A binder for this thioredoxin domain-containing protein, from unclassified candidate division Zixibacteria, faces a mixed chemical problem. The site exposes the aromatic rings of F27, W49 and F83, which offer greasy surface to cover, but sets them among serines, acids and bases. Covering a ring can mean taking water away from a polar neighbor, which then needs another partner.

The target sequence: MAQEKLAVGDNVPDFKLPYATKDTIVFEGMSSRDLAGKTYVLAFYPADWSGGCTREVCTFRDALADFDELNVTVLGVSVDSPFSHRKWAREENLNFKLLSDQTHKFGKAMGVYNEERGVFSRSTFVIGPDGKVKYVDYDYSVRDNQDFEALKATLAVE

The starting binder, a 66-residue minibinder: GEEDLSPEERERRREVRREYIREYLRNFPERLRARLRLLDGGVSREDVVKSMEADLEDFDEVLREQ

Modelled complex:
């Protein structure tokens, strides 16, 4: 099945995924319906524990107060298990939820799954209260802060 | 909190957890293969090894608890 990339204005595909924080694992998961009426960021990344992904999540961790002030929820998403997520969140003192898409179904629906590598391409989305994509970056870079600042600028307009 | 849950809700949560563990174990070999593919994407050998060590430790913990 060919993956199609989403555009601004598209509906976010339905999901229900387990998640972890440094303190807990929630196997029942979080669903797209739980987030209706809220603005949230989906930060897709290839793998827990890698240096690039660690830079990315630490950038979000360090700026989380800015997102909280805007009433924006930040969610990391990868193919990794909630067990890996919790350990990594503990080691890096992460303060936001990490979702586990172990079947790859959500990532495929979002157009971020790399079939050859079996992981997600680094991508970021903002989903609005109506469940529609307000911002998408399919080529998010951790080499500098340009993409992160562009994401934050999008949220500040609201 | 968990202490506020009925016995039925606690059992439902345990069943959800058991179902997740079964799927986790089924997919574990492919998860390890995905780690190795990160080398092709330019992730350092040290980072890949760290990631795989964490996965194996998780696998061991899941087996001990289940």
């Amino acid at each position: 099945m060919a993956q199609e990339k989403l555009a601004v204005g598209d509906n976010v595909p339905d999901f229900k995924l387990p998640y972890a924080t440094k303190d807990t694992i929630v196997f029942e998961g979080m669903s797209s319906r739980d987030l209706a009426g809220k603005t949230y960021v989906l930060a897709f990344y290839p793998a827990d524990w890698s240096g690039g992904c660690t830079r990315e999540v630490c950038t979000f961790r360090d700026a989380l107060a800015d997102f909280d002030e805007l009433n924006v929820t930040v969610l990391g998403v990868s193919v990794d298990s909630p067990f890996s997520h919790r350990k990594w969140a503990r080691e890096e003192n992460l303060n936001f939820k990490l979702l586990s898409d172990q079947t790859h179904k959500f990532g495929k629906a979002m157009g971020v799954y790399n079939e050859e590598r079996g992981v997600f391409s680094r991508s970021t989305f903002v989903i609005g209260p109506d469940g529609k994509v307000k911002y998408v970056d399919y080529d998010y870079s951790v080499r500098d802060n340009q993409d992160f600042e562009a994401l934050k600028a999008t949220l500040a307009v609201e | 909190g968990e202490e506020d849950l009925s016995p039925e809700e606690r059992e439902r949560r345990r069943e959800v957890r058991r179902e997740y563990i079964r799927e986790y174990l089924r997919n574990f070999p492919e998860r390890l293969r995905a780690r190795l593919r990160l080398l092709d994407g330019g992730v350092s050998r040290e980072d890949v090894v760290k990631s795989m060590e964490a996965d194996l430790e998780d696998f061991d913990e899941v087996l001990r608890e289940q």

The binder presents two helices. On the first, V16, R17 and Y20 gather around target F27, Y24 meets target F83, R35 pairs with target D80, and L38 rests against target A47 and V119. The second runs past target W49 and F83. All structures and outcomes here come from a structure prediction model, not from measurement, and real binding may differ. Each candidate is made from, and compared with, the working design, the best one up to that point. Replacements are always in the binder.

R35→K leaves predicted binding about where it was. Arginine on the first helix forms a salt bridge with target D80, while the shorter lysine keeps the charge but only grazes that acid. The bridge seems to count for little here, and the working design keeps its arginine.

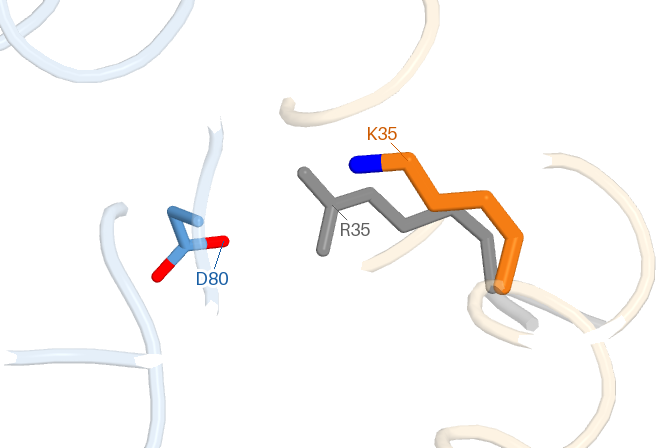
R35→K beside target D80, with the old binder overlaid on the new pose, the old side chain gray, the new one orange and the target blue. Throughout, dashed lines are the polar contacts of just the one model drawn; only those that persist from model to model count as bonds in the text.

E61→Q is predicted to be harmless, though no help. Neither the acid nor its neutral amide holds a lasting contact with the target from this spot on the second helix, so the change is set aside.

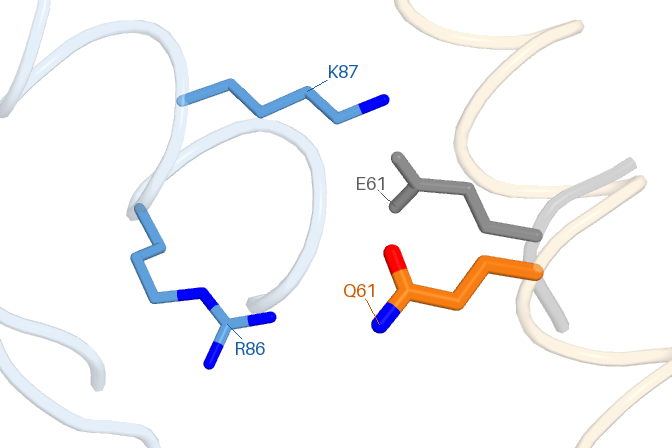
E61→Q with target R86 and K87.

With D55→E, predicted binding is stronger. Aspartate on the second helix hardly reaches target S84. Glutamate, one carbon longer, lies against that serine and hydrogen-bonds to target S81, so the extra reach probably explains the gain. The bridge from binder R35 to target D80 disappears, yet the candidate comes out ahead, and E55 joins the working design.

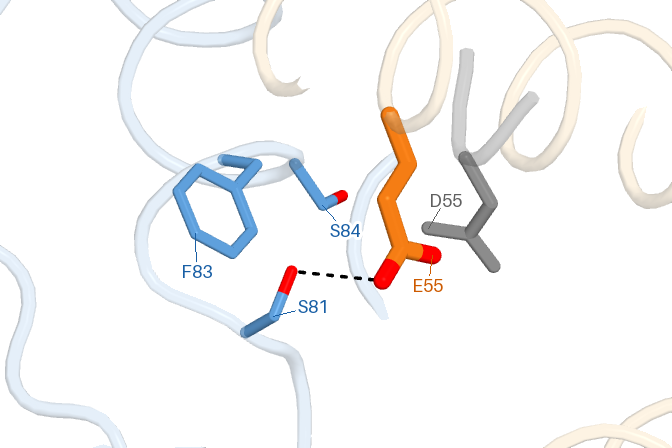
D55→E with target S81, F83 and S84, the old binder overlaid on the new pose.

Y24→E is expected to reduce affinity. The glutamate still touches target F83 and adds a hydrogen bond to target Q102, while binder R37 finds the backbone of target E115. These additions apparently cannot repay the loss of the ring, since a charged side chain is a poor cover for phenylalanine. Y24 stays.

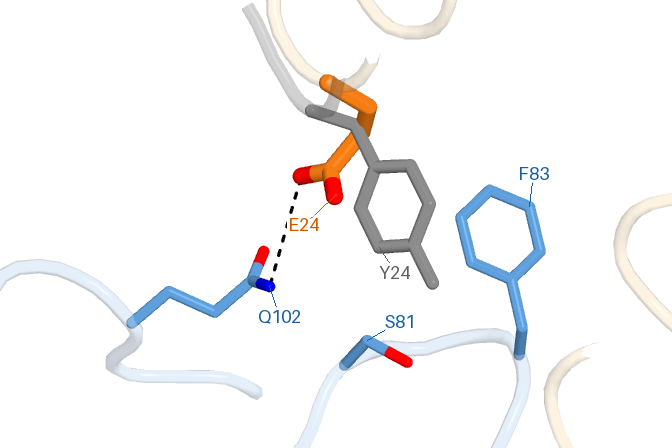
Y24→E with target S81, F83 and Q102.

V16→I makes no real difference to the prediction. Both branched side chains sit against target F27 and E28 from the first helix, and the added carbon finds no new partner. Valine is retained.

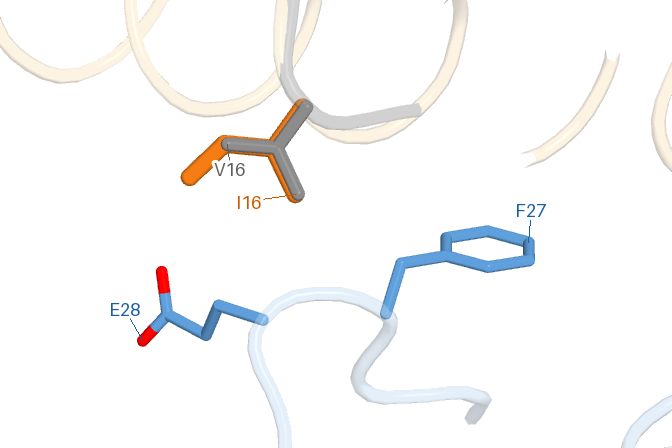
V16→I with target F27 and E28.

The candidate V16→A/A34→R/E55→D is far less likely to bind, by the model. Alanine keeps the neighbors valine had, and D55 still hydrogen-bonds to target S81 but lets go of S84. R34, where alanine made no contact, reaches target V79, G118 and V119 and bridges to D80. The whole binder shifts, however, separating its Y24, A54 and D58 from target F83, W49 and R86, respectively. New contacts seem to come at the expense of better ones, though no single replacement can be blamed. None is kept.

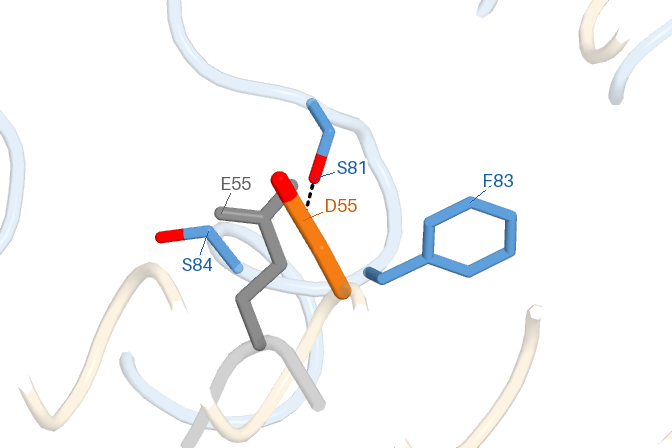
E55→D with target S81, F83 and S84.

S51→N is computed to be neutral. Like serine, asparagine leans on target W49 from the second helix, and it adds hydrogen bonds to target D80 and the backbone of target D48. Such bonds replace ones to water, which may be why they bring no net gain. The working design is unchanged.

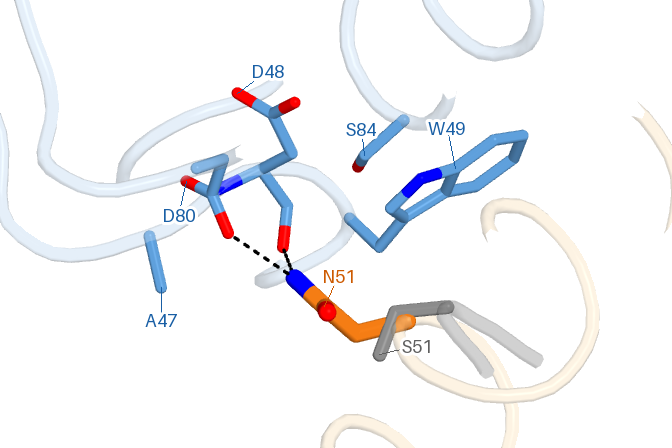
S51→N with target A47, D48, W49, D80 and S84.

Predicted binding is weaker for E19→A/K50→R/E55→S. Position 19 is out of contact either way, and R50 stays on target W49 while adding a salt bridge to target E91. S55 still touches target S84 but loses the hydrogen bond to S81, and binder E57 loses its bridge to target K87. The shortening at 55 is a plausible cause, although this candidate does not isolate it. All three are dropped.

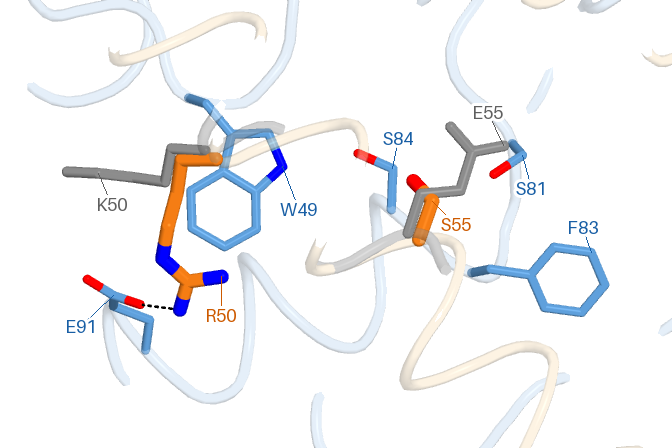
K50→R and E55→S with target W49, S81, F83, S84 and E91.

L38→Y/F59→I/E61→Q is computed to be highly unfavorable. The model can no longer place the binder reliably, so there are no new contacts to read. In the working design, L38 brushes target V119, F59 lies against target F83, and E61 now pairs with target R90. Crowding at 38 or the missing ring at 59 could be responsible. E61→Q was harmless earlier, but it had no bridge to lose then. The candidate is discarded.

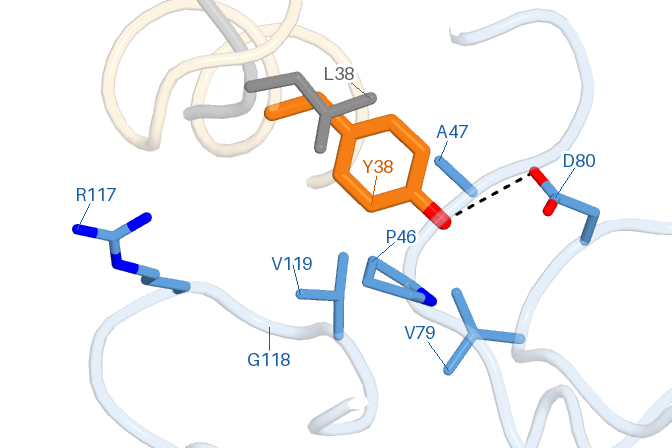
L38→Y with target P46, A47, V79, D80, R117, G118 and V119.

Y24→F/A54→V/F59→L is predicted to be harmful. F24 keeps a ring on target F83 and also meets S81, but L59 loses touch with F83. V54 stays on target W49 while trading K87 for S84, and binder E55 next door loses its hold on target S81 and S84. The bulkier valine may displace that glutamate, or the loss of the ring at 59 may loosen the helix's seating. The working design stands.

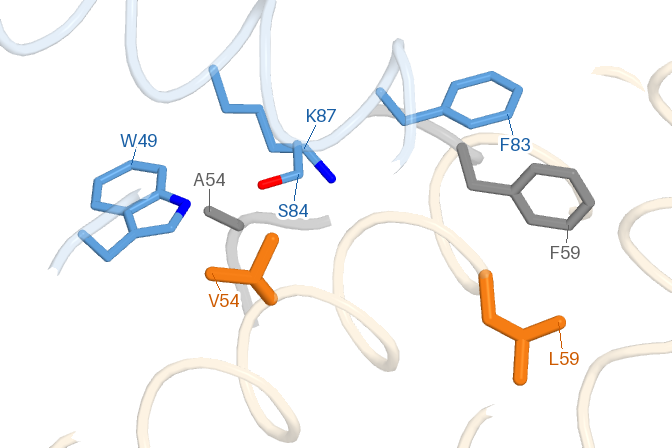
A54→V and F59→L with target W49, F83, S84 and K87.

S51→G is expected to enhance affinity. Glycine makes only glancing contact with target W49, less than serine did, but elsewhere binder L38 settles onto target A47 and binder V43 onto target S50. Removing the side chain may let this end of the binder sit closer. Glycine usually costs a helix some stability, and the fit seems to outweigh that here. G51 is carried forward.

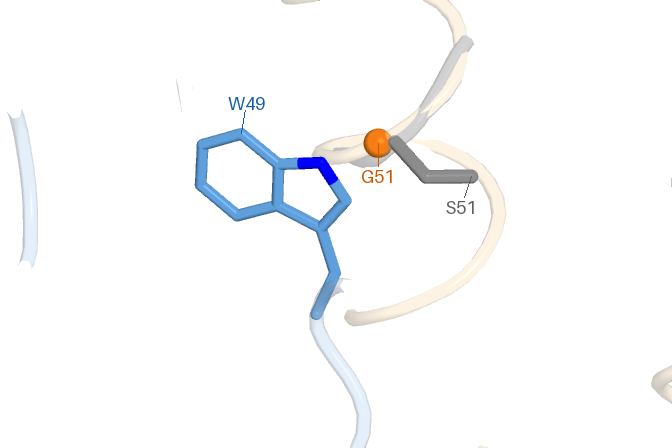
S51→G beside target W49.

Predicted binding falls steeply with V16→A/L38→A/E55→I, and the model finds no dependable placement. The alanines trim the side chains that met target F27, E28 and A47. Isoleucine cannot make the hydrogen bond to target S81 that E55 supplied while lying against F83 and S84. With three parts of the interface changed together, the damage cannot be apportioned, and nothing is kept.

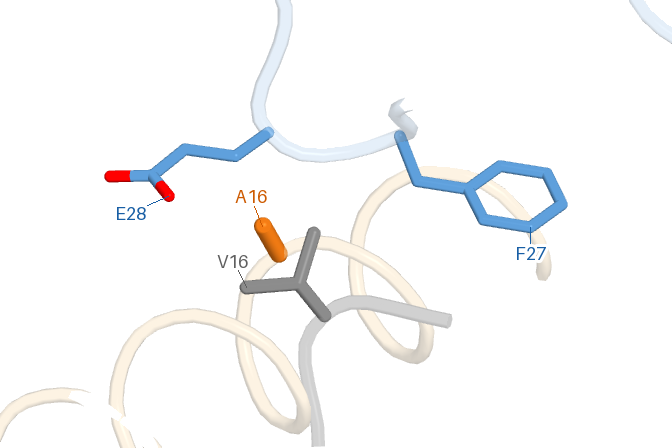
V16→A with target F27 and E28.

R31→A has no appreciable predicted effect. The arginine on the first helix hydrogen-bonds to target Q102, and alanine makes no contact. That bond looks dispensable, perhaps because holding a long, flexible side chain still costs about as much as it returns. With nothing gained, R31 remains.

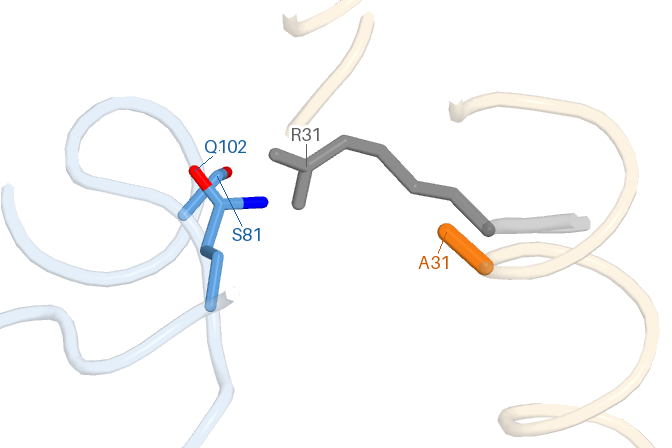
R31→A with target S81 and Q102.

L38→E is computed to be unfavorable. Leucine covers the small nonpolar side chain of target A47, whereas glutamate gives that up and brings its negative charge near target D80. Lost hydrophobic contact and repulsion probably both contribute, and a new salt bridge from binder R13 to target E28 does not make up the difference. Leucine stays.

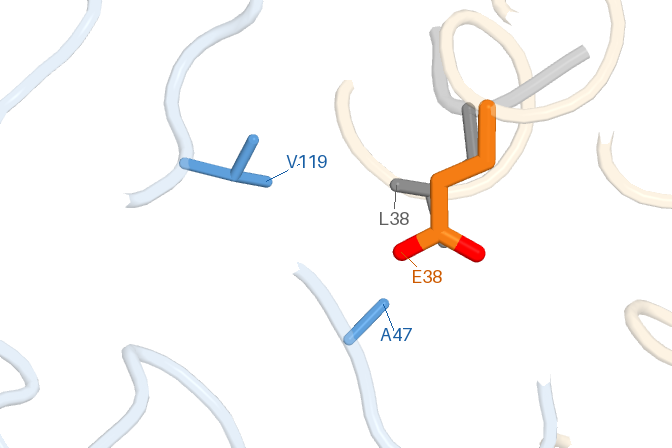
L38→E with target A47 and V119.

I21→M/R35→K/G41→Y is more likely to bind, by the model. All three sit on the first helix. Flexible methionine reaches target F83, which isoleucine did not, and K35 keeps the bridge to target D80 that arginine has by now regained. Glycine only skimmed target R117, but tyrosine lies along both E116 and R117 and hydrogen-bonds to E116. Binder V62 also picks up target F27. Since R35→K alone was neutral earlier, M21 and Y41 are the likelier contributors, though neither is tested separately. All three enter the working design.

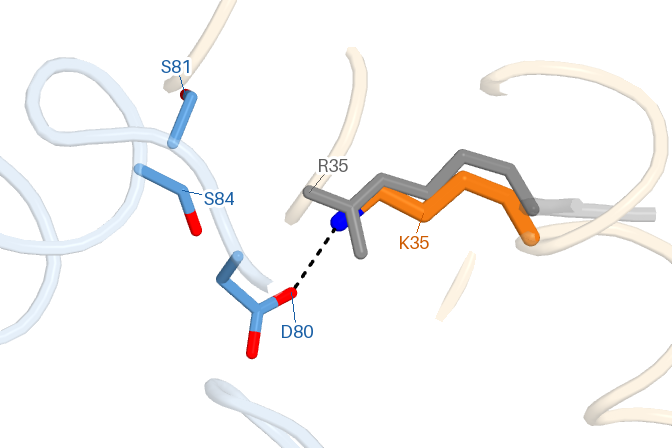
R35→K with target D80, S81 and S84.

D58→L is predicted to be very harmful, leaving the binder without a well-defined position. In the working design, this aspartate on the second helix touches target F83 and K87 and forms salt bridges with target R86 and R90. Leucine might suit the phenylalanine, but it offers the arginines no countercharge, which likely explains the loss. D58 is retained.

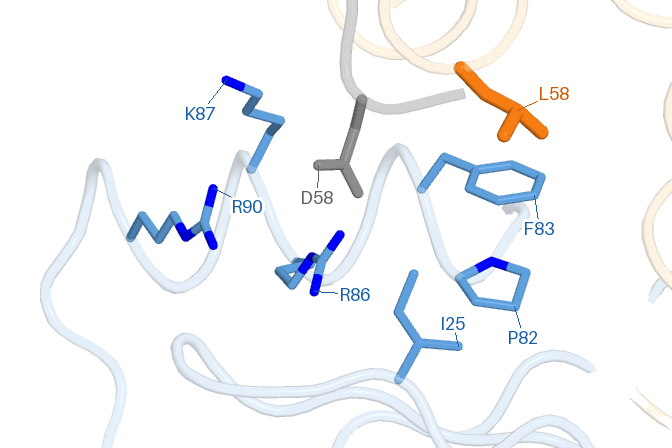
D58→L overlaid on the working design's pose, with target I25, P82, F83, R86, K87 and R90.

For E55→N, predicted binding is much weaker, and the binder's placement again becomes uncertain. Glutamate hydrogen-bonds to target S81 and lies against F83 and S84. Asparagine is shorter, uncharged and less at home in a helix. Reach alone seems an incomplete explanation, because the equally short aspartate supported a modelled complex in earlier designs. The contacts do not show what else matters. E55 stays.

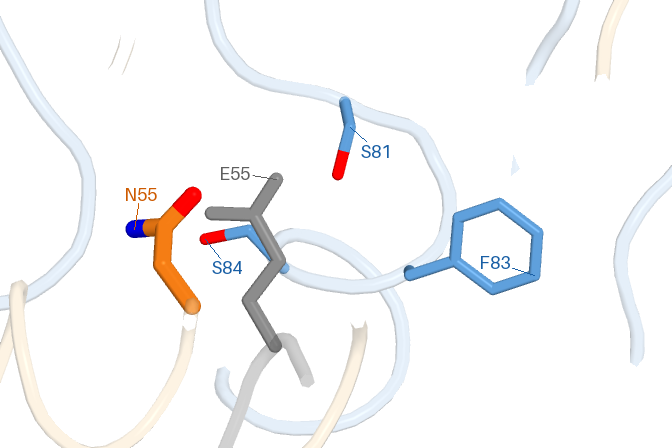
E55→N with target S81, F83 and S84.

G1→S leaves the prediction essentially unchanged. The binder's first residue lies in a loop away from the target, and serine engages it no more than glycine does. The replacement is not adopted.

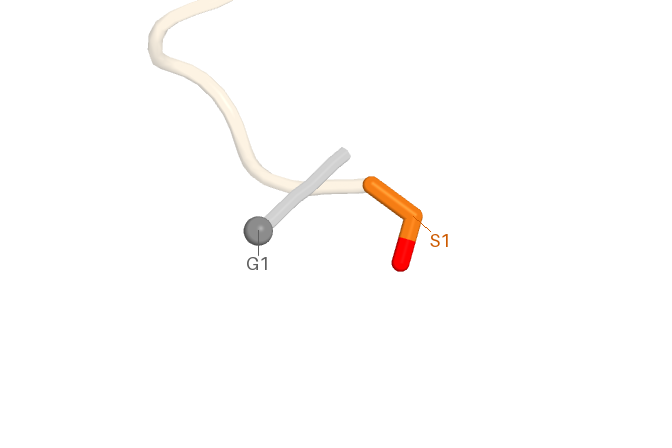
G1→S, with no target residue near enough to draw.

E15→R/E65→Q/Q66→E is computed to be neither favorable nor unfavorable. These positions, on the first helix and at the binder's tail, make no sustained target contact before or after. A close approach of like charges, binder E9 and target E28, goes away without evident benefit. The working design stays as it is.

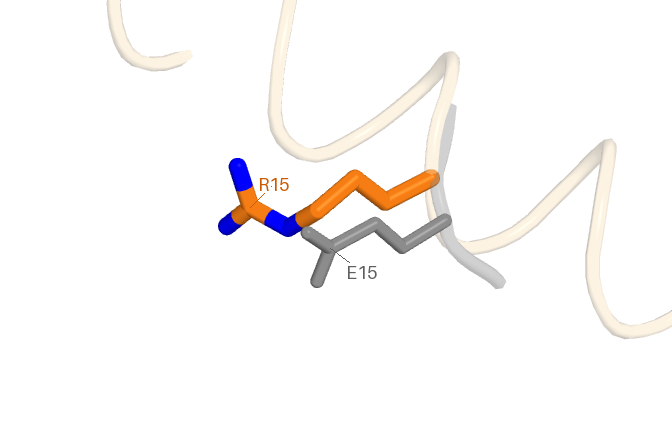
E15→R, with no target residue near enough to draw.

The best design overall carries I21→M/R35→K/G41→Y/S51→G/D55→E. Its predicted binding is much stronger than the starting binder's, and the model is confident about its interface.

Its sequence: GEEDLSPEERERRREVRREYMREYLRNFPERLRAKLRLLDYGVSREDVVKGMEAELEDFDEVLREQ

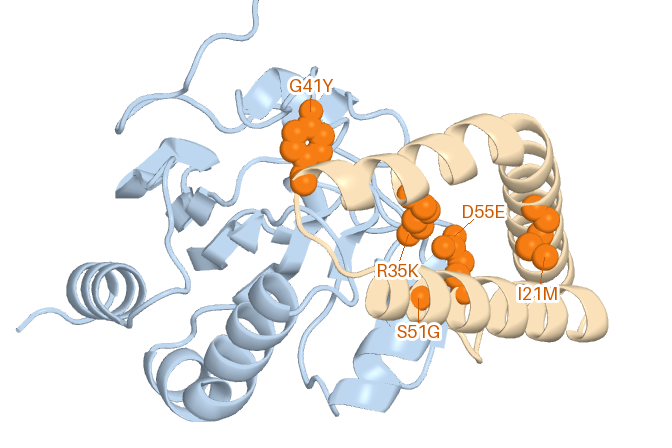
The final complex, with the target pale blue, the binder pale orange and the side chains that differ from the start as orange spheres.

The predictions favor a binder that surrounds target F83 with aromatic and nonpolar side chains, here Y20, M21, Y24, F59 and V62, while V16, R17 and Y20 cover target F27. An acid at 24 is disfavored, and both candidates that remove the ring at 59 fare worse, although each carries other changes. Beside this patch, the clearest preferences are for two acids on the binder's second helix: glutamate at 55, long enough to engage target S81 and S84, and aspartate at 58, facing target R86 and R90. Shortening the first or making the second nonpolar is best avoided.

Near target W49, the model prefers glycine at binder position 51 to serine, and asparagine offers no advantage. At 38 it favors leucine against target A47 over an acid that approaches target D80. Tyrosine at 41, along target E116 and R117, belongs to a favorable combination. Changes away from the interface do little, and extra hydrogen bonds or salt bridges do not reliably improve predicted binding, especially when they come at the cost of the contacts around target F83 and its neighboring serines.